The target is a DUF4440 domain-containing protein from Actinomycetes, and the sequence here may be a single domain of it. The site spans helices, strands and loops, with a mix of hydrophobic, polar and charged side chains.

Target sequence: MADSDELLALEHDGWQALCRGTGAAHYGRLMTDDGLMVLAHGLVLDRAAVVASLDQAPPWDTYQIHDERLVEGVPGATALVYTARATRAGERPFVALMSSLYVRRDGELRLALYQQTPIPGDTDQGAGTHTRRCSFLPAR

The binder is a 116-residue nanobody, starting from: QLQLVESGGGLVQAGGSMRLSCAASGTISKLVMGWHRQAPGKQRELVAKILLDITLYDDSVKGRFTISRDNTKNTVYLQMNSLKVEDTAVYYCAAERVVSIEAGYWGQGTQVTVSS

A model of the two together, with the target as the first chain:
């Protein structure tokens, strides 16, 4: 069974891949054959569409994960829920509640469902209105 | 700096058809492309989005409007059939990243007026 630290490490690996421009390869390996991404812009992408759309996509500059919670369903299926914030120069921050459902296939954790719940209008005026501690920042 | 320029708007009689085009200054193959509209005094609202072959339509236009794209021409289209007076609006082309919650690029808009 996956624990919180293990799933959080996988989520950091995914965000770091998006920061480095290697998201297509990362999620192509991580997603199950029937996996889906349910994205904030209202589209649902299967693994092939995720790989095609992320190939050479512009990278993020920074990201943060906080308020992570583990959700255990049945044996072999565990989700991590958290708040993500990602930034890129010249754009408003991406802020969303994230749900990542992992299953174990052949001894490996694989991403079966990845959902973004957008937070409309941002949580506050700019990044500095809350004193929330950033759990992780990627090296850039 | 992706630039988006809409064309093809104008006056059309109710029940008629019109095709809008949106020419992009760069590659759009990895972007979520969309059309939005704004009637006078109303908020801008989504009409349609497309990524790869995946589409999404507002319920008010399903079956009447079709979004499509030509990645070799960096152009996205909106075919509008069975037009109604309530379709009268300024129509905007928009682009956004796959991992995004809102459009990062907007055109200047093209007026569509549907007369009864």

None of these binders has been made or assayed, so every structure and outcome is a prediction. Numbering runs sequentially along each chain, with no antibody scheme applied.

At the start, the binder's CDR1 and CDR2 cover the target stretch from H41 to D55, while CDR3 also reaches W60, R92 and F94. Each mutant is built on, and compared with, the current lead, meaning the best design so far.

## Mutant 1: A103P

Binder A103 sits in CDR3 and has no lasting contact with the target. With proline there, predicted binding is tighter than for the starting design, so A103P is carried forward.

Proline makes no lasting contact either, and binder L51 loses its packing on target S53, so contacts don't explain the gain. Proline restricts the backbone and may help hold CDR3 in its bound shape.

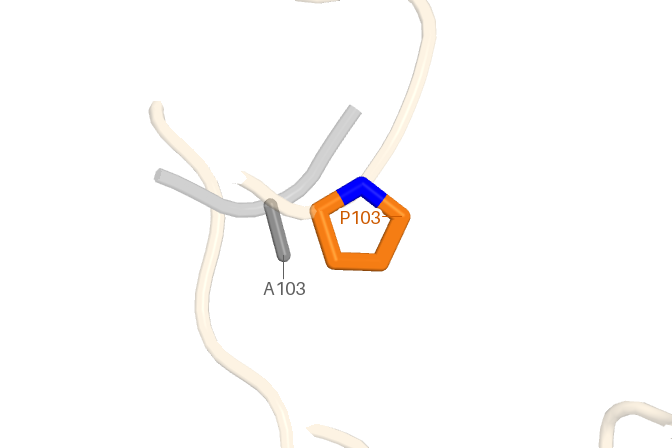
A103P has no target residue near enough to draw; close-ups show the old side chain in gray, the new in orange and target residues in blue. Throughout, dashed lines are the polar contacts of just the one model drawn; some don't hold up in repeat predictions, and the text doesn't count them.

## Mutant 2: S100T

S100, also in CDR3, only grazes target A40, H41 and F94. Once S100T is made, the binder is expected to grip far more loosely than the current lead, so serine stays.

No reliable bound structure emerges. Threonine adds just a methyl group, but branching beside the backbone may crowd this spot or disturb the loop.

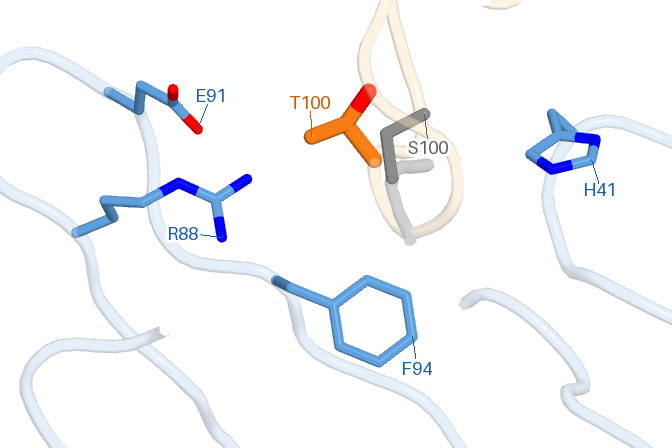
S100T with target H41, R88, E91 and F94.

## Mutant 3: L51M

In CDR2, L51 rests on target L43 and L45. According to the prediction, L51M binds far worse than the current lead, and it is dropped.

The mutant can't be placed on the target with confidence. Methionine is hydrophobic too, so the likely issue is shape: its flexible, unbranched chain may fit the two leucines poorly.

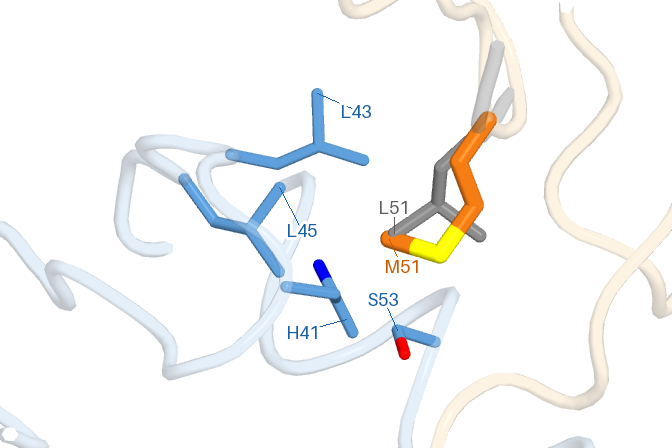
L51M with target H41, L43, L45 and S53.

## Mutant 4: I54F

Binder I54 in CDR2 leans on the same pair, L43 and L45. For I54F, the computed outcome is much looser binding, and the current lead stands.

There is no trustworthy complex to inspect. A rigid aromatic ring may be too bulky for the space isoleucine occupies.

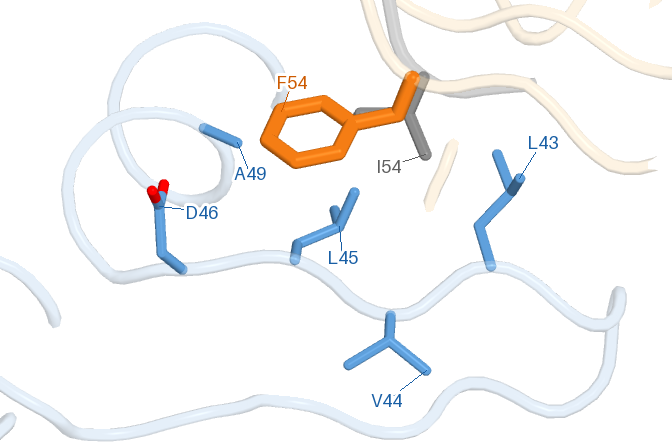
I54F with target L43, V44, L45, D46 and A49.

## Mutant 5: E102T

E102 in CDR3 forms a salt bridge with target R92. With threonine in its place, the modelled grip is looser than the current lead's, so glutamate is kept.

T102 still reaches R92 through a hydrogen bond. A neutral hydroxyl is probably a poorer partner for arginine than a negatively charged carboxylate.

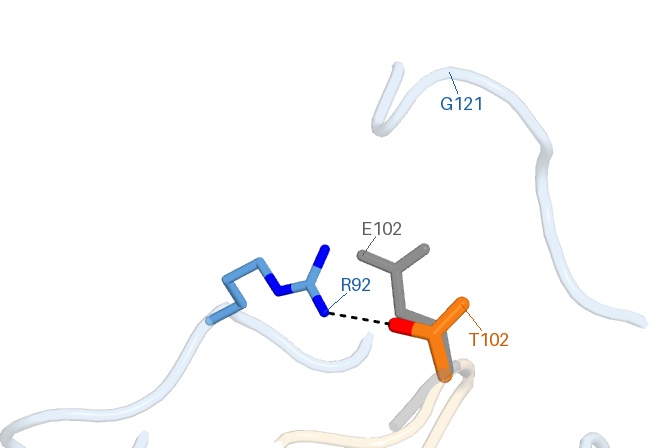
E102T with target R92 and G121.

## Mutant 6: E96H

E96 in CDR3 just brushes target H41. The prediction has E96H binding about as well as the current lead, and it isn't adopted.

H96 packs against H41, while binder L51 picks up target S53 and I101 picks up A40. However, binder V32, R97 and V99 lose packing on target H41, E91 and F94, respectively. The gains and losses may cancel.

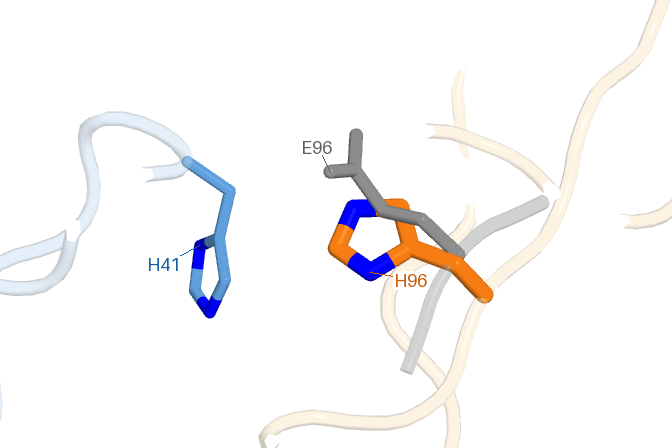
E96H beside target H41.

## Mutant 7: I54A

This mutation trims the CDR2 isoleucine lying against target L43 and L45 to a methyl group. Predicted binding is far weaker than for the current lead, so I54 stays.

No dependable binding pose is found. Alanine is presumably too short to cover the leucines. Together with I54F, this suggests a narrow size window.

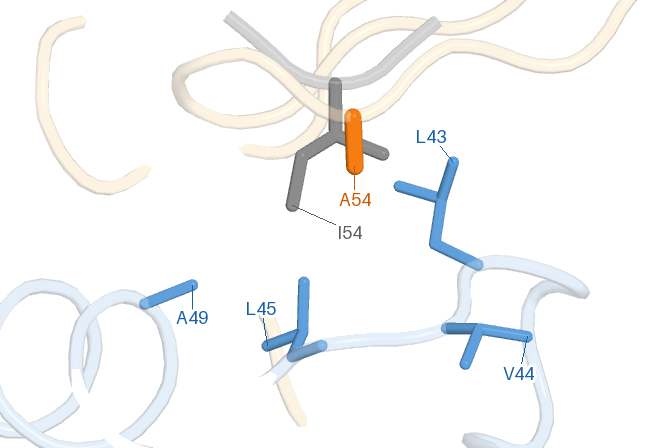
I54A with target L43, V44, L45 and A49.

## Mutant 8: E96Q

Here binder E96, with its marginal contact to target H41, becomes its neutral amide counterpart. Once E96Q is made, the binder is expected to hold on more tightly, and it joins A103P in the current lead.

Q96 packs on H41, and binder I101 gains target V95. Histidine also packed on H41 and removed the negative charge, so those features alone seem insufficient. Glutamine may offer them without costing neighbouring contacts.

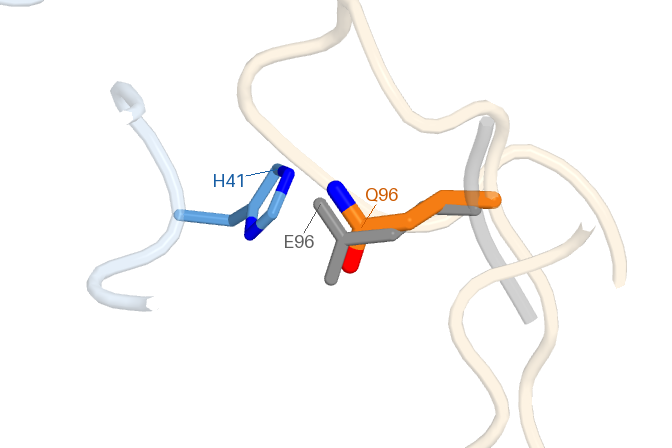
E96Q beside target H41.

## Mutant 9: V99K

V99 in CDR3 sits against the aromatic target residues W60 and F94. According to the prediction, V99K binds far worse than the current lead and is discarded.

Lysine packs on target L18, W60 and Y114 and hydrogen-bonds to Y114, while binder K30 and L51 add packing elsewhere. The likely catch is that moving a charge out of water into a hydrophobic pocket costs more than these contacts repay.

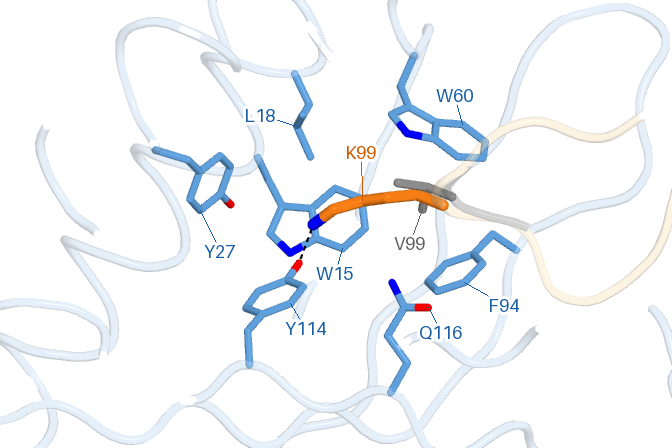
V99K with target residues including L18, W60, F94 and Y114.

## Mutant 10: I101W

I101 in CDR3 contacts target F94, V95 and P118. For I101W, computed binding is much weaker, so the current lead keeps isoleucine.

Tryptophan retains F94 and P118 and trades V95 for A40. Binder S100 gains hydrogen bonds to target R88 and E91, but binder R97 stops packing on R88 and V99 leaves F94. The large ring seems to push the loop into a poorer fit.

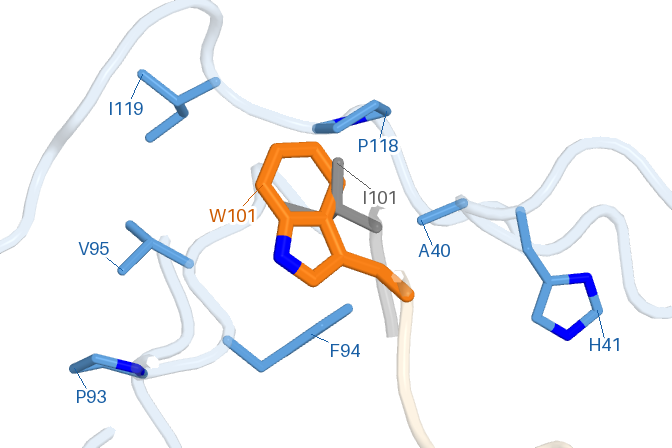
I101W with target residues including A40, F94, V95 and P118.

## Mutant 11: Q96L and S100T

In CDR3, Q96 packs on target H41, and S100 lightly touches A40, H41 and F94. With both mutations, the expected grip is far looser than the current lead's, and neither is kept.

The bound arrangement is too uncertain to read. S100T alone had a similar effect and could account for this one, so we learn little about leucine at 96.

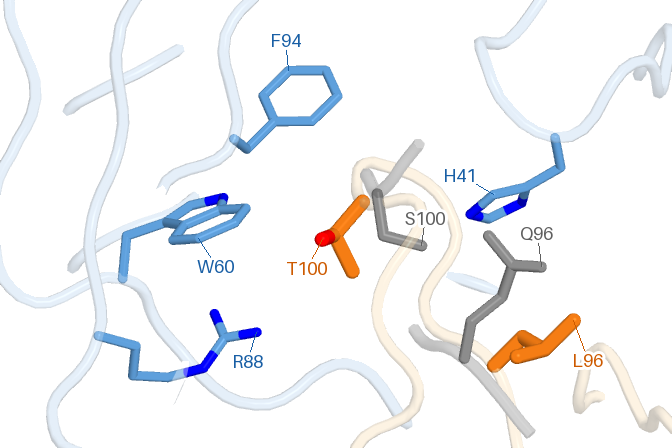
Q96L and S100T with target H41, W60, R88 and F94.

## Mutant 12: I54L

Binder I54, on target L43 and L45, is swapped for its isomer. The prediction puts I54L about level with the current lead, which remains unchanged.

Leucine keeps the L45 contact and gives up L43. A medium-sized aliphatic side chain on L45 appears to be enough here.

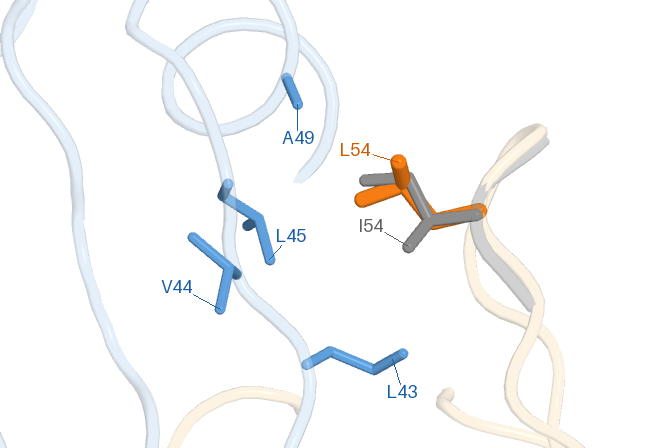
I54L with target L43, V44, L45 and A49.

## Mutant 13: I54V and V98L

I54 in CDR2 covers target L43 and L45, while V98 in CDR3 packs on S53 and makes a backbone hydrogen bond to H41. Predicted binding for the pair is far looser than for the current lead, so both are dropped.

V54 still touches both leucines, and L98 keeps the hydrogen bond but loses S53, which binder L52 picks up. Binder K30 loses its salt bridge to target D55, L51 leaves L45, and R97 leaves P58. This suggests a broad shift of the interface, which can't be pinned on either mutation.

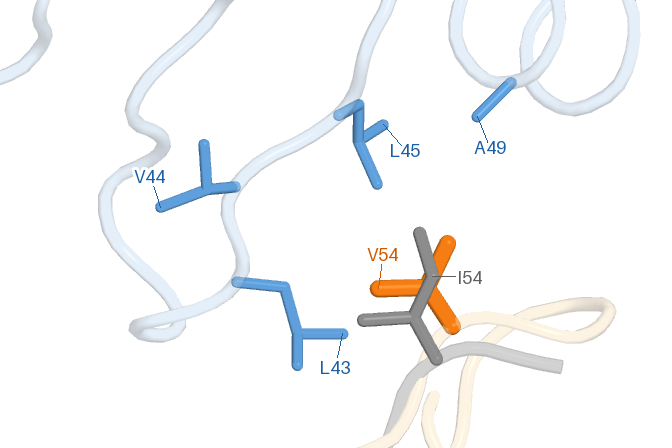
I54V with target L43, V44, L45 and A49.

## Mutant 14: S100Y

Binder S100, which skims target A40, H41 and F94, becomes a large aromatic. Once S100Y is made, the modelled grip is much weaker than the current lead's, and serine is retained.

Tyrosine packs on and hydrogen-bonds to target R88 and E91, and binder I101 gains A40. Meanwhile, binder K30 loses its hydrogen bond to the D55 backbone, and R97 and V99 lose packing on R88 and F94. As with threonine, extra bulk may distort the loop.

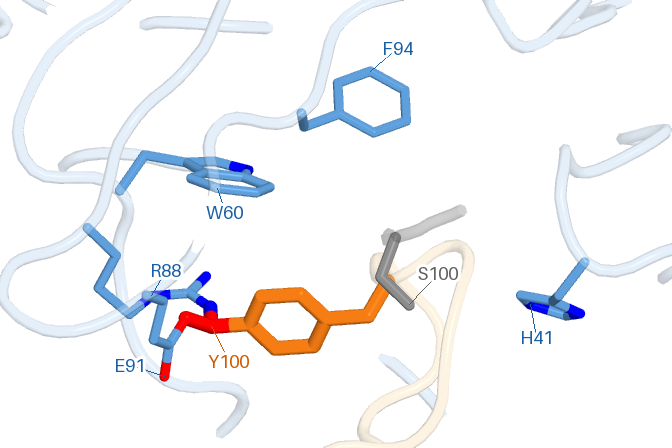
S100Y with target H41, W60, R88, E91 and F94.

## Mutant 15: R97G and S100G

R97 in CDR3 forms a salt bridge with target E91 and packs on P58 and the like-charged R88; S100 has only its glancing contacts. According to the prediction, the double mutant binds worse than the current lead and is set aside.

Both glycines scarcely reach the target. Contacts reshuffle elsewhere: binder V99, for example, gains a backbone hydrogen bond to R88 but loses F94. Lost arginine contacts and a floppier loop are both plausible causes, and the pair doesn't separate them.

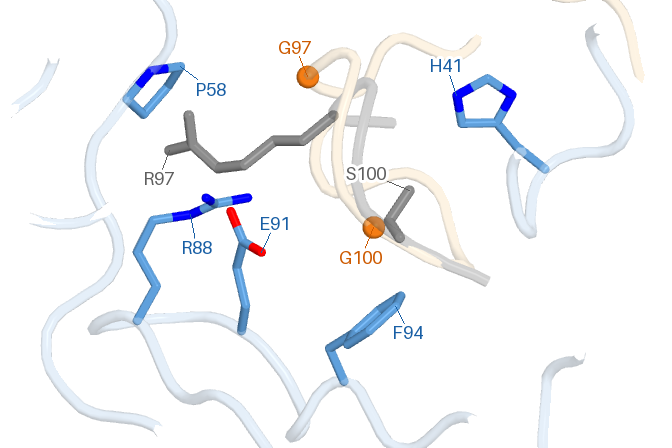
R97G and S100G with target H41, P58, R88, E91 and F94.

## Mutant 16: K30N and V99F

K30 in CDR1 hydrogen-bonds to the backbone of target A52 and D55, packs on S53 and forms a salt bridge with D55. V99 in CDR3 lies on W60 and F94. Computed binding for the pair is far tighter, and this becomes the current lead.

N30 only brushes S53, D55 and Q56, whereas F99 nestles among target W15, L18, M37, L39 and Y114. Filling that pocket with an uncharged ring is the likeliest explanation and fits the V99K result, but neither mutation is tested alone, so the credit belongs to the pair.

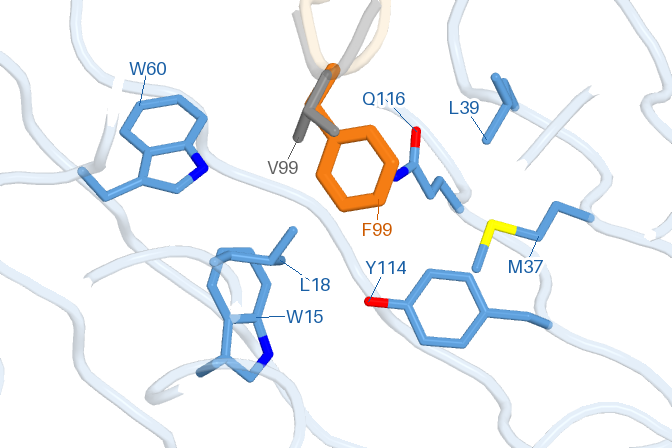
V99F with target residues including W15, L18, M37, L39 and Y114.

## Mutant 17: R97W

Binder R97 now packs on target P58 and pairs with E91, close to the positive R88. With R97W, the binder is expected to grip about as tightly as the current lead, so arginine stays.

Tryptophan lies along target Q56, A57 and P58. Among other shifts, binder V98 and F99 gain target L54, while F99 loses W15. New packing and relief from charge repulsion may offset the missing salt bridge.

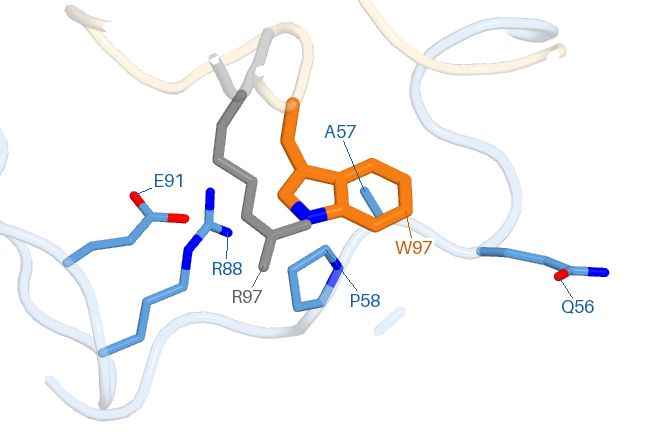
R97W with target Q56, A57, P58, R88 and E91.

## The best design and what the target wants

The best design in the series is mutant 16, carrying K30N, E96Q, V99F and A103P. It is predicted to bind far better than the start, with a confidently modelled interface.

Its sequence is: QLQLVESGGGLVQAGGSMRLSCAASGTISNLVMGWHRQAPGKQRELVAKILLDITLYDDSVKGRFTISRDNTKNTVYLQMNSLKVEDTAVYYCAAQRVFSIEPGYWGQGTQVTVSS

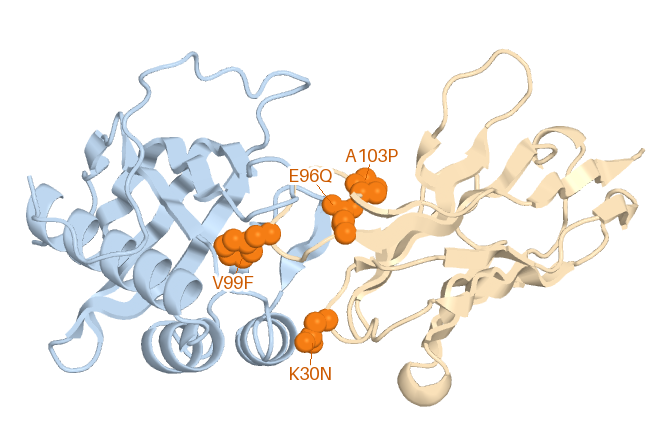
The final complex, with the target in pale blue, the binder in pale orange and side chains that differ from the start as orange spheres.

The predictions favor two hydrophobic contact areas. In CDR2, they favor leucine at 51 on target L43, L45 and S53, and isoleucine or leucine at 54 on L45, with binder L52 alongside on A49 and A52. In CDR3, they favor phenylalanine at 99, seen only together with N30, in the pocket around target L18 and Y114, plus isoleucine at 101 on F94 and P118.

Target H41 is held by binder V32, hydrogen bonds from K49 and the V98 backbone, and preferably glutamine at 96. The predictions also favor glutamate at 102 opposite target R92, serine at 100 and proline at 103, while 97 accepts arginine or tryptophan.

They disfavor a positive charge at 99, added bulk at 100 or 101, methionine at 51, a much larger or smaller residue at 54, and paired glycines at 97 and 100. New contacts alone are a poor guide here, since several mutants gain hydrogen bonds and are still predicted to bind far worse.